# Side-chain swaps in an antibody Fv against a DUF6455 domain-containing protein

Target, a DUF6455 domain-containing protein from Rhodobacterales: MKPLGDPNEHYWRVQRMAKAVGSDLAAAQTEGRLSDQDWADMVTRCRGCSVTCACSDWLDRAEMDGRTRDSAIPGCENKLVFPKL

Starting Fv, with VH and VL each numbered sequentially: VH: EVQLVESGGGLVQPGGSLRLSCEASEITFDDYFLNWVRQAPGKGLEWVSIIDSFGFTNYADSVKGRFTISRDNSKNTMYLQMNSLRAEDTAVYYCARFDYDDYPVFWGQGTLVTVSS VL: QSVLTQPPSVSAAPGQKVTISCSGSSSISGFLSVSWYQQLPGTAPKLLIYDDNKRPSGIPDRFSGSKSGTSATLGITGLQTGDEADYYCGTIELFPPGAVFGGGTKLTVL

The two are predicted to dock like this:
């Protein structure tokens, strides 16, 4: 099994992806829709990602153009989570 | 020079409230964790609360439900709203930036909160 | 909550070497990154070591850090009377986010 990615890198990657797809994690946390366990699970899934280079490039482009994306990149382990929040 | 300056400490009775502020200079708040850390007289450091640049927060169990951390990026300032204060909340409160990826870590000089009848 | 354990005090003579340990509980699997802080009497804490073994600008090389498993060590060589202070280890957790500090070690230079 390949080792999990760096925890700090993936903490911010999940936050960046959420912003890019218009999912407000801070609001979800405050309103009780995102528990501490849900958060830990999201970051752990991201740490298992196999597409980190493509993800980084995709996020850079989304942040440059400011356009909200309809969904996370293909291969994002949290792709199905963001719409449910 | 990067500086974090706390204010808002003082003497308050049990059950009272205070709001602490921490203003930063020469850094942006973007992309950083900001923290409150306290130190009771003669005791060690105790982490109190954290806020990330996206507004995500967490609190020590001892203050959950009583304290609220917030930030105002337009003023380069972080806040701690402390309600229902108790004697055990008496401490010097430090503003601190803890960020693994962005060396170094910075501390303010602290502001004293005394909760006493 | 995770716990970091430090000895409450250590002492040594000027010019000597001292080490200060920081042990995580078994529940802190593989510490993310350990920092060390110096707190001189009446002052705010100051960063000495970050990312286990790195020194920020202005910290002399007689301060060193290391980590093995769930244990970390601060080493101070060439002790000076001005090194008399409290020393804390700390780490950042991310799930959920927060900081954890050791209980502190008082260094006396005799």
């Amino acid at each position: 099994m390949k080792p999990l990615g760096d925890p700090n890198e993936h903490y911010w990657r999940v936050q960046r992806m959420a912003k890019a797809v218009g999912s407000d994690l801070a609001a979800a946390q405050t309103e009780g829709r995102l528990s501490d366990q849900d958060w830990a699970d999201m970051v752990t899934r991201c740490r298992g990602c196999s597409v980190t280079c493509a993800c980084s490039d995709w996020l850079d482009r989304a942040e440059m153009d400011g356009r909200t994306r309809d969904s996370a990149i293909p291969g994002c382990e949290n792709k199905l989570v963001f719409p449910k929040l | 020079e990067v500086q974090l300056v706390e204010s808002g400490g003082g003497l308050v009775q049990p059950g009272g409230s205070l709001r602490l502020s921490c203003e930063a200079s020469e850094i942006t708040f973007d992309d950083y964790f900001l923290n409150w850390v306290r130190q009771a007289p003669g005791k060690g450091l105790e982490w109190v609360s954290i806020i990330d640049s996206f507004g995500f927060t967490n609190y020590a169990d001892s203050v959950k439900g009583r304290f609220t951390i917030s930030r105002d990026n337009s003023k380069n300032t972080m806040y701690l709203q402390m309600n229902s204060l108790r004697a055990e909340d008496t401490a010097v409160y430090y503003c601190a930036r803890f960020d693994y990826d962005d060396y170094p870590v910075f501390w303010g000089q602290g502001t004293l909160v005394t909760v006493s009848s | 909550q995770s716990v970091l354990t430090q000895p409450p005090s250590v002492s040594a003579a000027p010019g000597q070497k001292v080490t200060i340990s920081c042990s995580g509980s078994s529940s802190i699997s593989g510490f993310l990154s350990v920092s060390w802080y110096q707190q001189l009497p009446g002052t705010a804490p100051k960063l000495l070591i970050y990312d286990d073994n790195k020194r920020p600008s202005g910290i002399p090389d007689r301060f060193s850090g290391s980590k093995s498993g769930t244990s970390a060590t601060l080493g101070i060589t060439g002790l000076q009377t001005g090194d008399e202070a409290d020393y804390y280890c700390g780490t950042i957790e991310l799930f959920p986010p927060g900081a954890v500090f050791g209980g502190g070690t008082k260094l006396t230079v005799l």

All structures and outcomes here were computed rather than measured, and real binding may differ.

## Step 1: VH D31I, VH D52N and VL P96V

With VH D31I, VH D52N and VL P96V, predicted affinity fell sharply below the baseline, here the starting design. VH D52 had hydrogen-bonded to target Y11 and Q15, VH D31 had grazed target W12, and VL P96 had rested on target D36. Asparagine replaces an acceptor oxygen with a donor group, which may have upset those bonds, but the variant could not be placed reliably on the target.

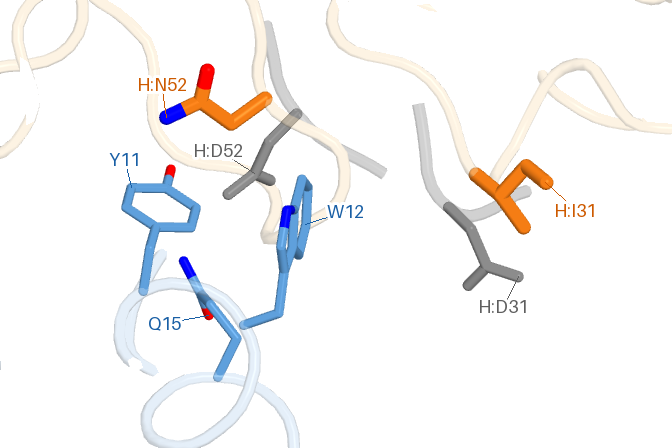
VH D52N and D31I overlaid on the earlier pose near target Y11, W12 and Q15, with old side chains gray, new ones orange and target residues blue. The close-ups each come from a single predicted structure, whose polar contacts are dashed; the discussion ignores those that don't recur across predictions.

## Step 2: VH T57I and Y100Q

VH T57I and Y100Q produced a large rise in predicted affinity and became the baseline. VH position 57 kept its hydrogen bond to target Q29, made through the backbone. VH Y100 had lain against target N8, whereas the slimmer glutamine only brushed N8 and W12. VH D31 settled onto target W12, and VL F95 left target P7. These modest shifts did not explain so large a gain.

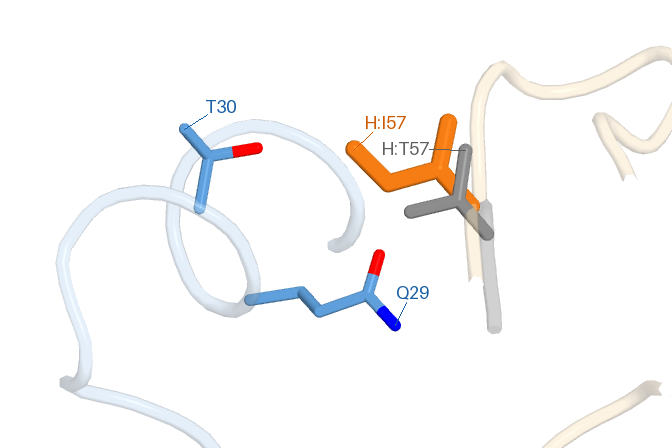
VH T57I beside target Q29 and T30.

## Step 3: VH F56Y and I57T

Predicted affinity after VH F56Y and I57T fell steeply, and no dependable complex emerged. VH F56 had occupied a largely nonpolar patch formed by target L25, A26, Q29, L34 and W39. Burying a tyrosine hydroxyl there could be costly, although the return to threonine at VH 57 may also have contributed.

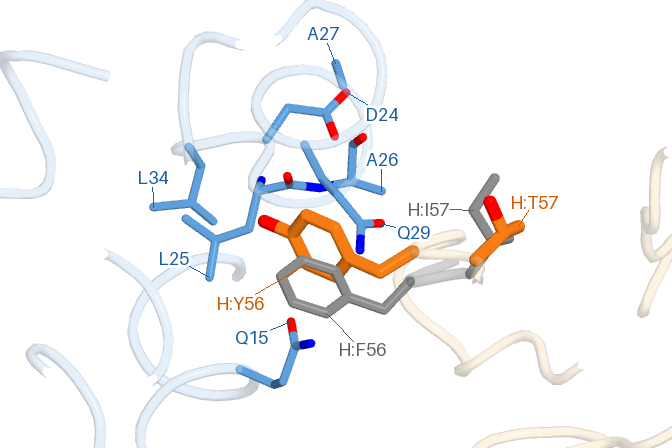
VH F56Y and I57T overlaid on the earlier pose near target L25, A26, Q29 and L34.

## Step 4: VH F56L, I57T and Y103K with VL I28N

Combining VH F56L, I57T and Y103K with VL I28N lowered predicted affinity. The smaller VH L56 still reached target L25, Q29 and W39, but not A26 or L34. VH T57 added a second hydrogen bond to target Q29 without rescuing the set. The other two positions had no lasting target contact before or after.

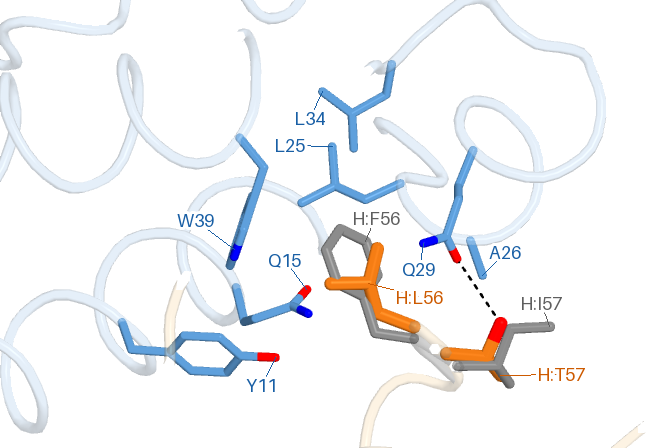
VH F56L and I57T with target L25, Q29, L34 and W39.

## Step 5: VL L94F and P96T

The pair VL L94F and P96T caused a large fall in predicted affinity and left the binding mode uncertain. VL L94 had fitted against target P7, N8 and Y11, with a backbone hydrogen bond to W39, while VL P96 touched target D36. A bulkier ring may have crowded this site, or losing proline may have loosened the loop.

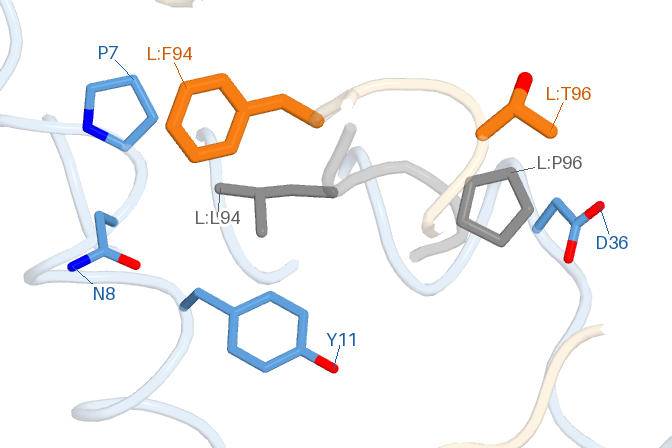
VL L94F and P96T superimposed on the earlier pose with target P7, N8, Y11 and D36.

## Step 6: VH I57T and P104S

When VH I57T was paired with VH P104S, predicted affinity fell. The backbone bond to target Q29 survived, and VH 104 stayed off the target. VH Q100 gained a backbone hydrogen bond to target N8, but VH D31 lost its packing against target W12. With the swapped residues' own contacts unchanged, an indirect effect on loop shape seemed plausible.

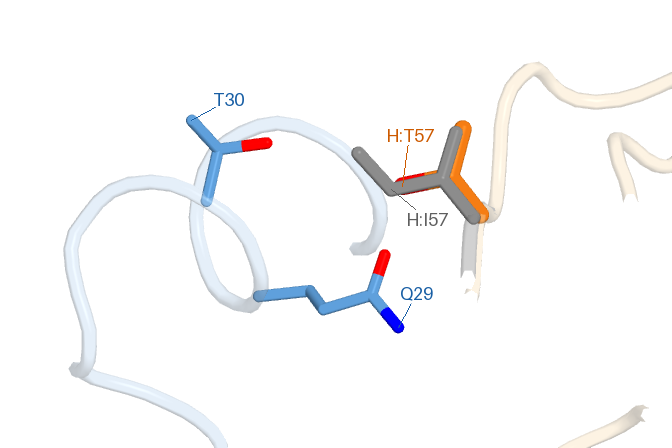
VH I57T next to target Q29 and T30.

## Step 7: VH F33M and F54S with VL L32I and F95Y

VH F33M and F54S, together with VL L32I and F95Y, sent predicted affinity far down and gave no trustworthy pose. VH F33 had covered target Y11 and W12, and VH F54 had spanned target W12, Q15, R16 and K19. Removing both rings probably stripped much of the packing from this helix. The VL swaps could also have mattered, since L32 had met target P7 and N8, and F95 target A40 and V43.

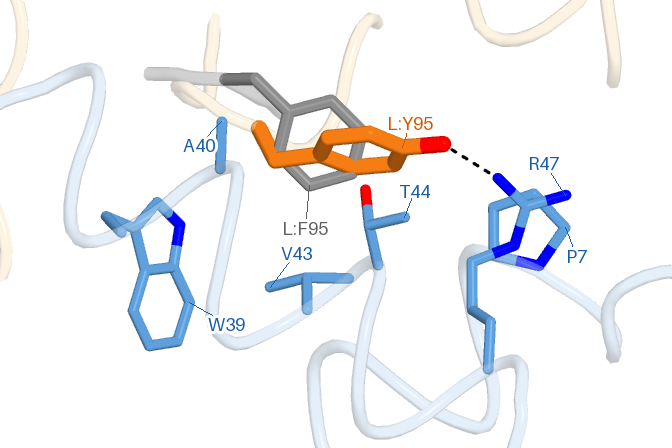
VL F95Y among target P7, W39, A40 and V43.

## Step 8: VH F56L, I57T and P104R

After VH F56L, I57T and P104R, predicted affinity fell. VH L56 again gave up target A26 and L34, and VH T57 again added a bond to target Q29. VH R104 made no persistent contact. Elsewhere, VH Q100 and Y103 engaged target N8 and VL F95 regained target P7, so extra contacts did not ensure a better prediction.

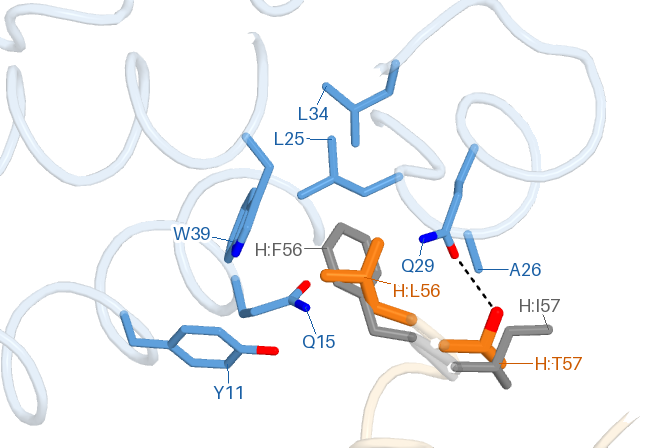
VH F56L and I57T facing target L25, A26, Q29 and W39.

## Step 9: VH D52M, S53I, F56T and I57T

Swapping in VH D52M, S53I, F56T and I57T lowered predicted affinity greatly, with no well-defined complex. Methionine could not reproduce the hydrogen bonds from VH D52 to target Y11 and Q15, and threonine was probably too small and polar to replace VH F56 against target L25 and W39. VH S53 had only skimmed target W12. The four effects could not be separated.

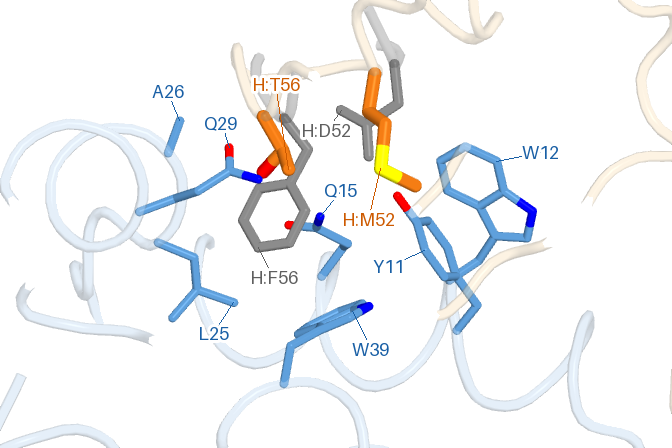
VH F56T and D52M overlaid on the earlier pose near target Y11, Q15, L25 and W39.

## Step 10: VH Y103K with VL E93Q and P97I

With VH Y103K, VL E93Q and VL P97I, predicted affinity rose, and all three entered the baseline. Only VL I97 steadily touched the target, lying against Y11 as proline had. VH F56 gained target Q15 and VL F95 gained target W39, while VL L32 lost target P7 and VL L94 lost its backbone bond to target W39. The light-chain loop may have resettled favorably. A like-charge approach between VH D101 and target D6 also disappeared, but that had happened in steps 6 and 8 without a net benefit.

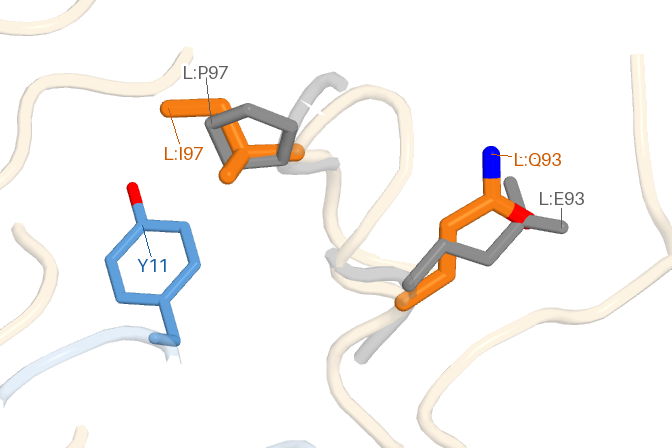
VL P97I and E93Q with target Y11.

## Step 11: VH G55N and F56A with VL P96Y

VH G55N, VH F56A and VL P96Y brought a steep fall in predicted affinity, and the Fv's placement became unreliable. Alanine removed the VH 56 ring that had touched target Q15, L25, A26, Q29, L34 and W39, probably leaving that patch unfilled. VH G55 and VL P96 had made only glancing contacts, though both residue types can shape a turn.

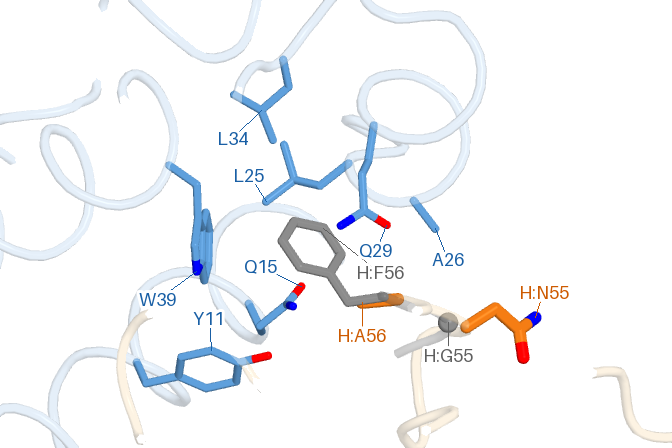
VH F56A and G55N superimposed on the earlier pose near target L25, A26, Q29 and W39.

## Step 12: VH F29S, D31F, F56L and P104E

The set VH F29S, D31F, F56L and P104E raised predicted affinity and was carried forward as the baseline. VH F31 reached target R16 as well as W12, and an aromatic ring suits the flat faces of both. VH Q100 now lay against target W12 and hydrogen-bonded to it and to N8. These gains may have outweighed the loss of target A26 and L34 by VH L56, a leucine that was evidently tolerable in this combination. VH 29 and 104 remained out of steady contact.

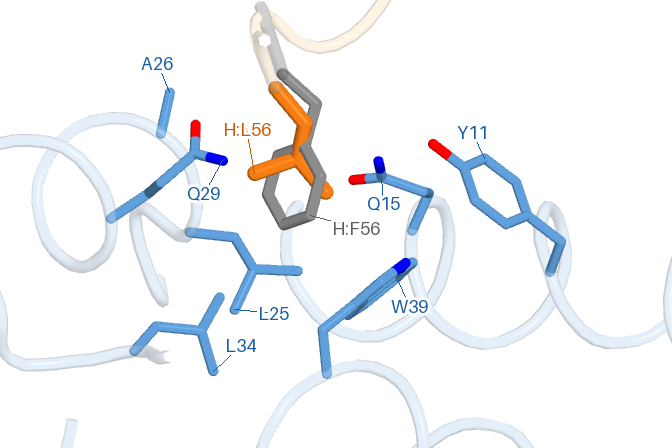
VH F56L among target Q15, L25, Q29 and W39.

## Step 13: VH F54P with VL L32E, F95W and P96V

Following VH F54P and VL L32E, F95W and P96V, predicted affinity fell. VH P54 no longer reached target R16 or K19. VL W95 kept target A40 but lost Y11, W39 and V43, and VL V96 left target D36. VL E32 bonded to the backbone of target N8 but brought a negative charge near target D6. Lost packing and repulsion were both plausible causes.

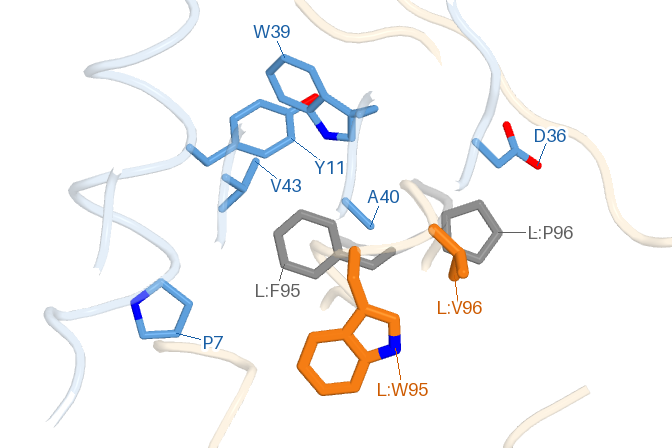
VL F95W and P96V with target D36, W39, A40 and V43.

## Step 14: VH D52G, L56F and Q100V with VL F95Y

Under VH D52G, L56F and Q100V plus VL F95Y, predicted affinity dropped far below the baseline. VH G52 lost the hydrogen bonds to target Y11 and Q15, and VH V100 lost those to target N8 and W12. VH F56 recovered target A26 and L34, and VL Y95 kept the phenylalanine's partners. The missing polar bonds were therefore the likelier cause, although VL L94 and I97 also lost some packing.

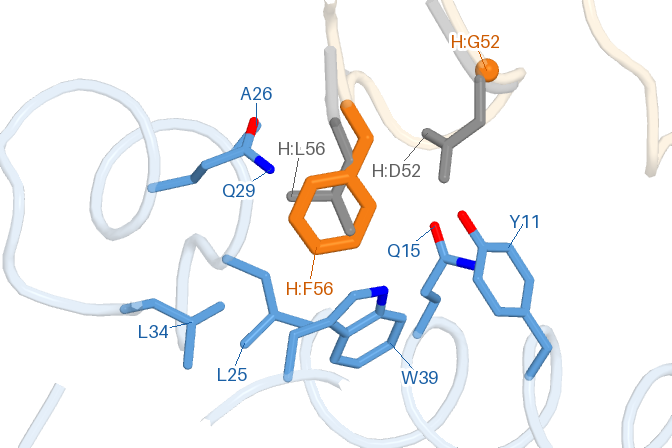
VH L56F and D52G near target Y11, Q15, L25 and W39.

## Step 15: VH F54E and VL F95L

VH F54E and VL F95L led to a fall in predicted affinity. VH E54 formed a salt bridge with target K19 but no longer covered W12 or R16. VL L95 held target A40 and V43 while losing Y11 and W39. The new charge pair apparently could not repay the loss of two broad aromatic surfaces.

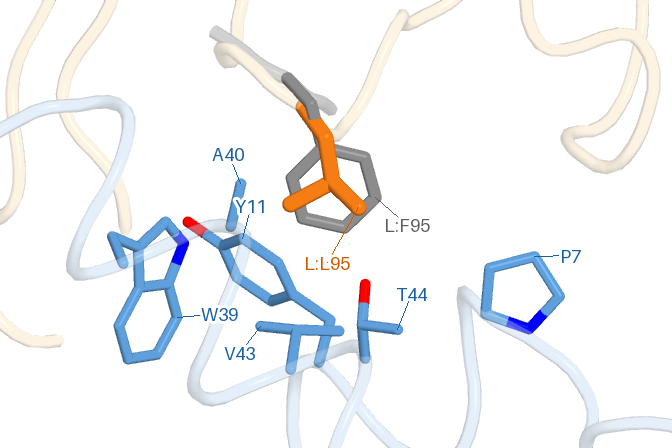
VL F95L beside target Y11, W39, A40 and V43.

## Step 16: VH F31Y and VL V34I

VH F31Y and VL V34I left predicted affinity about level, and the baseline was kept. VH Y31 preserved the packing against target W12 and R16 and added a hydrogen bond to R16, which may have merely replaced one to water. VL 34 had no stable contact in either form.

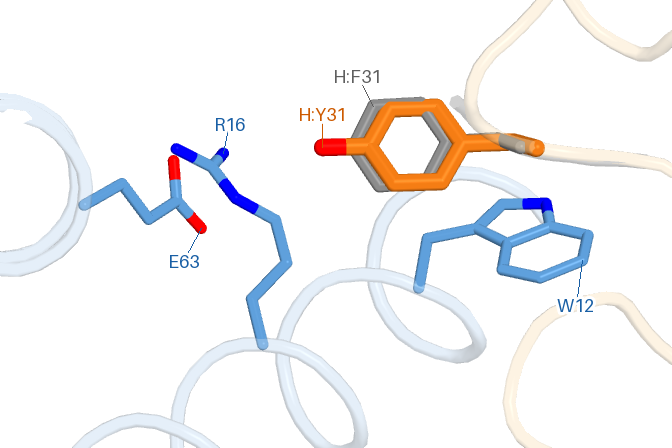
VH F31Y with target W12, R16 and E63.

## Step 17: VH F31L and VL I97M

With VH F31L and VL I97M, predicted affinity was essentially unchanged, and neither swap was retained. VH L31 stayed on target W12 but lost R16, and VL M97 only brushed target Y11. This suggested that neither weakened contact was critical.

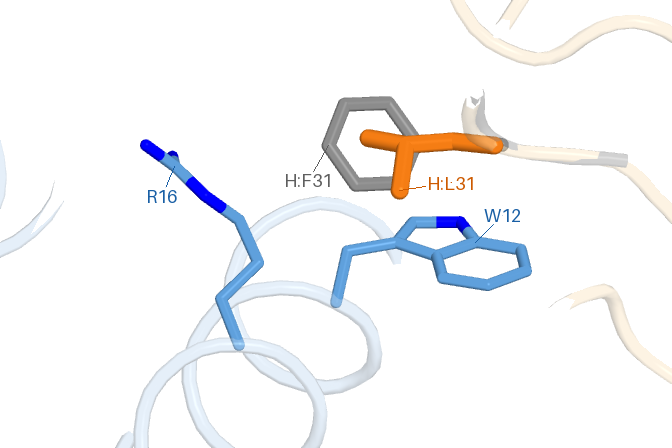
VH F31L next to target W12 and R16.

## Step 18: VH D52E and L56Y with VL L94V

On introducing VH D52E, VH L56Y and VL L94V, predicted affinity fell sharply. VH E52 kept the bonds to target Y11 and Q15, although its extra length may have imposed strain. VH Y56 lost target Q15 and L25, consistent with a hydroxyl fitting that patch poorly. VL V94 traded target N8 for P7, and VL F95 slipped off target Y11. No single swap could be blamed.

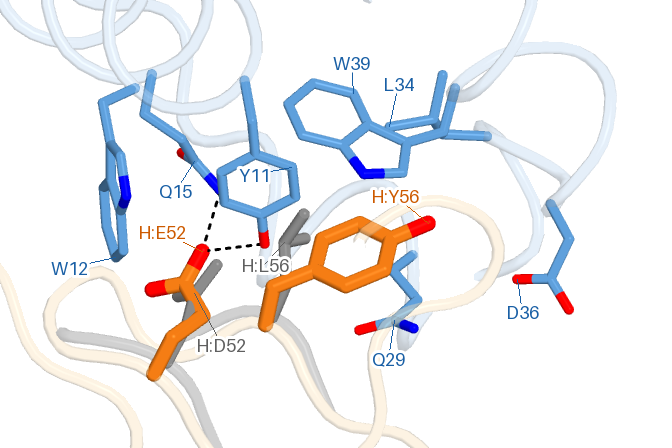
VH L56Y and D52E with target Y11, W12, Q15, Q29 and W39.

## The combined swaps and the target's preferences

The best design came from step 12, with predicted affinity far above the start and a confidently modelled interface. It carried VH F29S, D31F, F56L, T57I, Y100Q, Y103K and P104E, plus VL E93Q and P97I.

Final Fv: VH: EVQLVESGGGLVQPGGSLRLSCEASEITSDFYFLNWVRQAPGKGLEWVSIIDSFGLINYADSVKGRFTISRDNSKNTMYLQMNSLRAEDTAVYYCARFDQDDKEVFWGQGTLVTVSS VL: QSVLTQPPSVSAAPGQKVTISCSGSSSISGFLSVSWYQQLPGTAPKLLIYDDNKRPSGIPDRFSGSKSGTSATLGITGLQTGDEADYYCGTIQLFPIGAVFGGGTKLTVL

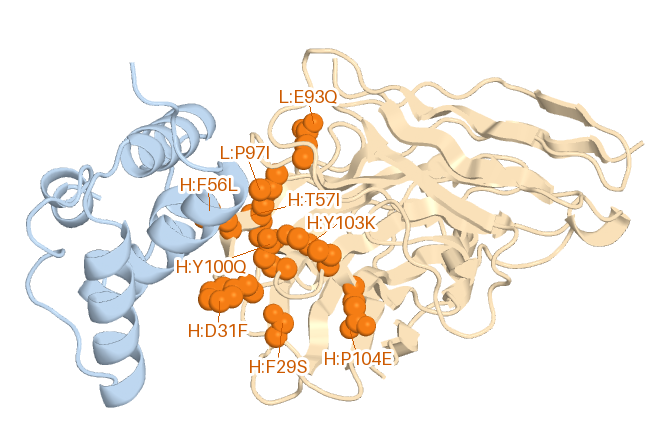
The whole final complex, with the target pale blue, the binder pale orange and side chains that differ from the start as orange spheres.

Because swaps always came in groups, preferences at single positions remained inferences. The predictions favored broad packing along the target helix bearing Y11, W12 and Q15, supplied by the rings of VH F33 and F54. Hydrogen bonds accompanied it, from the short carboxylate of VH D52 to target Y11 and Q15, and from the amide of VH Q100 to target N8 and W12. At VH 31, phenylalanine, tyrosine and leucine covered target W12 with similar outcomes.

Around target L25 and W39, the predictions favored leucine or phenylalanine at VH 56, with isoleucine next to it at VH 57, whose backbone bonded to target Q29. They also favored VL L94 against target N8 and Y11, and VL F95 across target Y11, W39, A40 and V43, supported by VL L32, VL P96 and a nonpolar residue at VL 97.

Predicted affinity fell in every set that replaced VH D52, VH F54, VH I57, VL L94, VL F95 or VL P96, or that put tyrosine or a small residue at VH 56. The predictions also argued, more tentatively, against placing acidic side chains near target D6 or giving up broad packing for a lone salt bridge or hydrogen bond.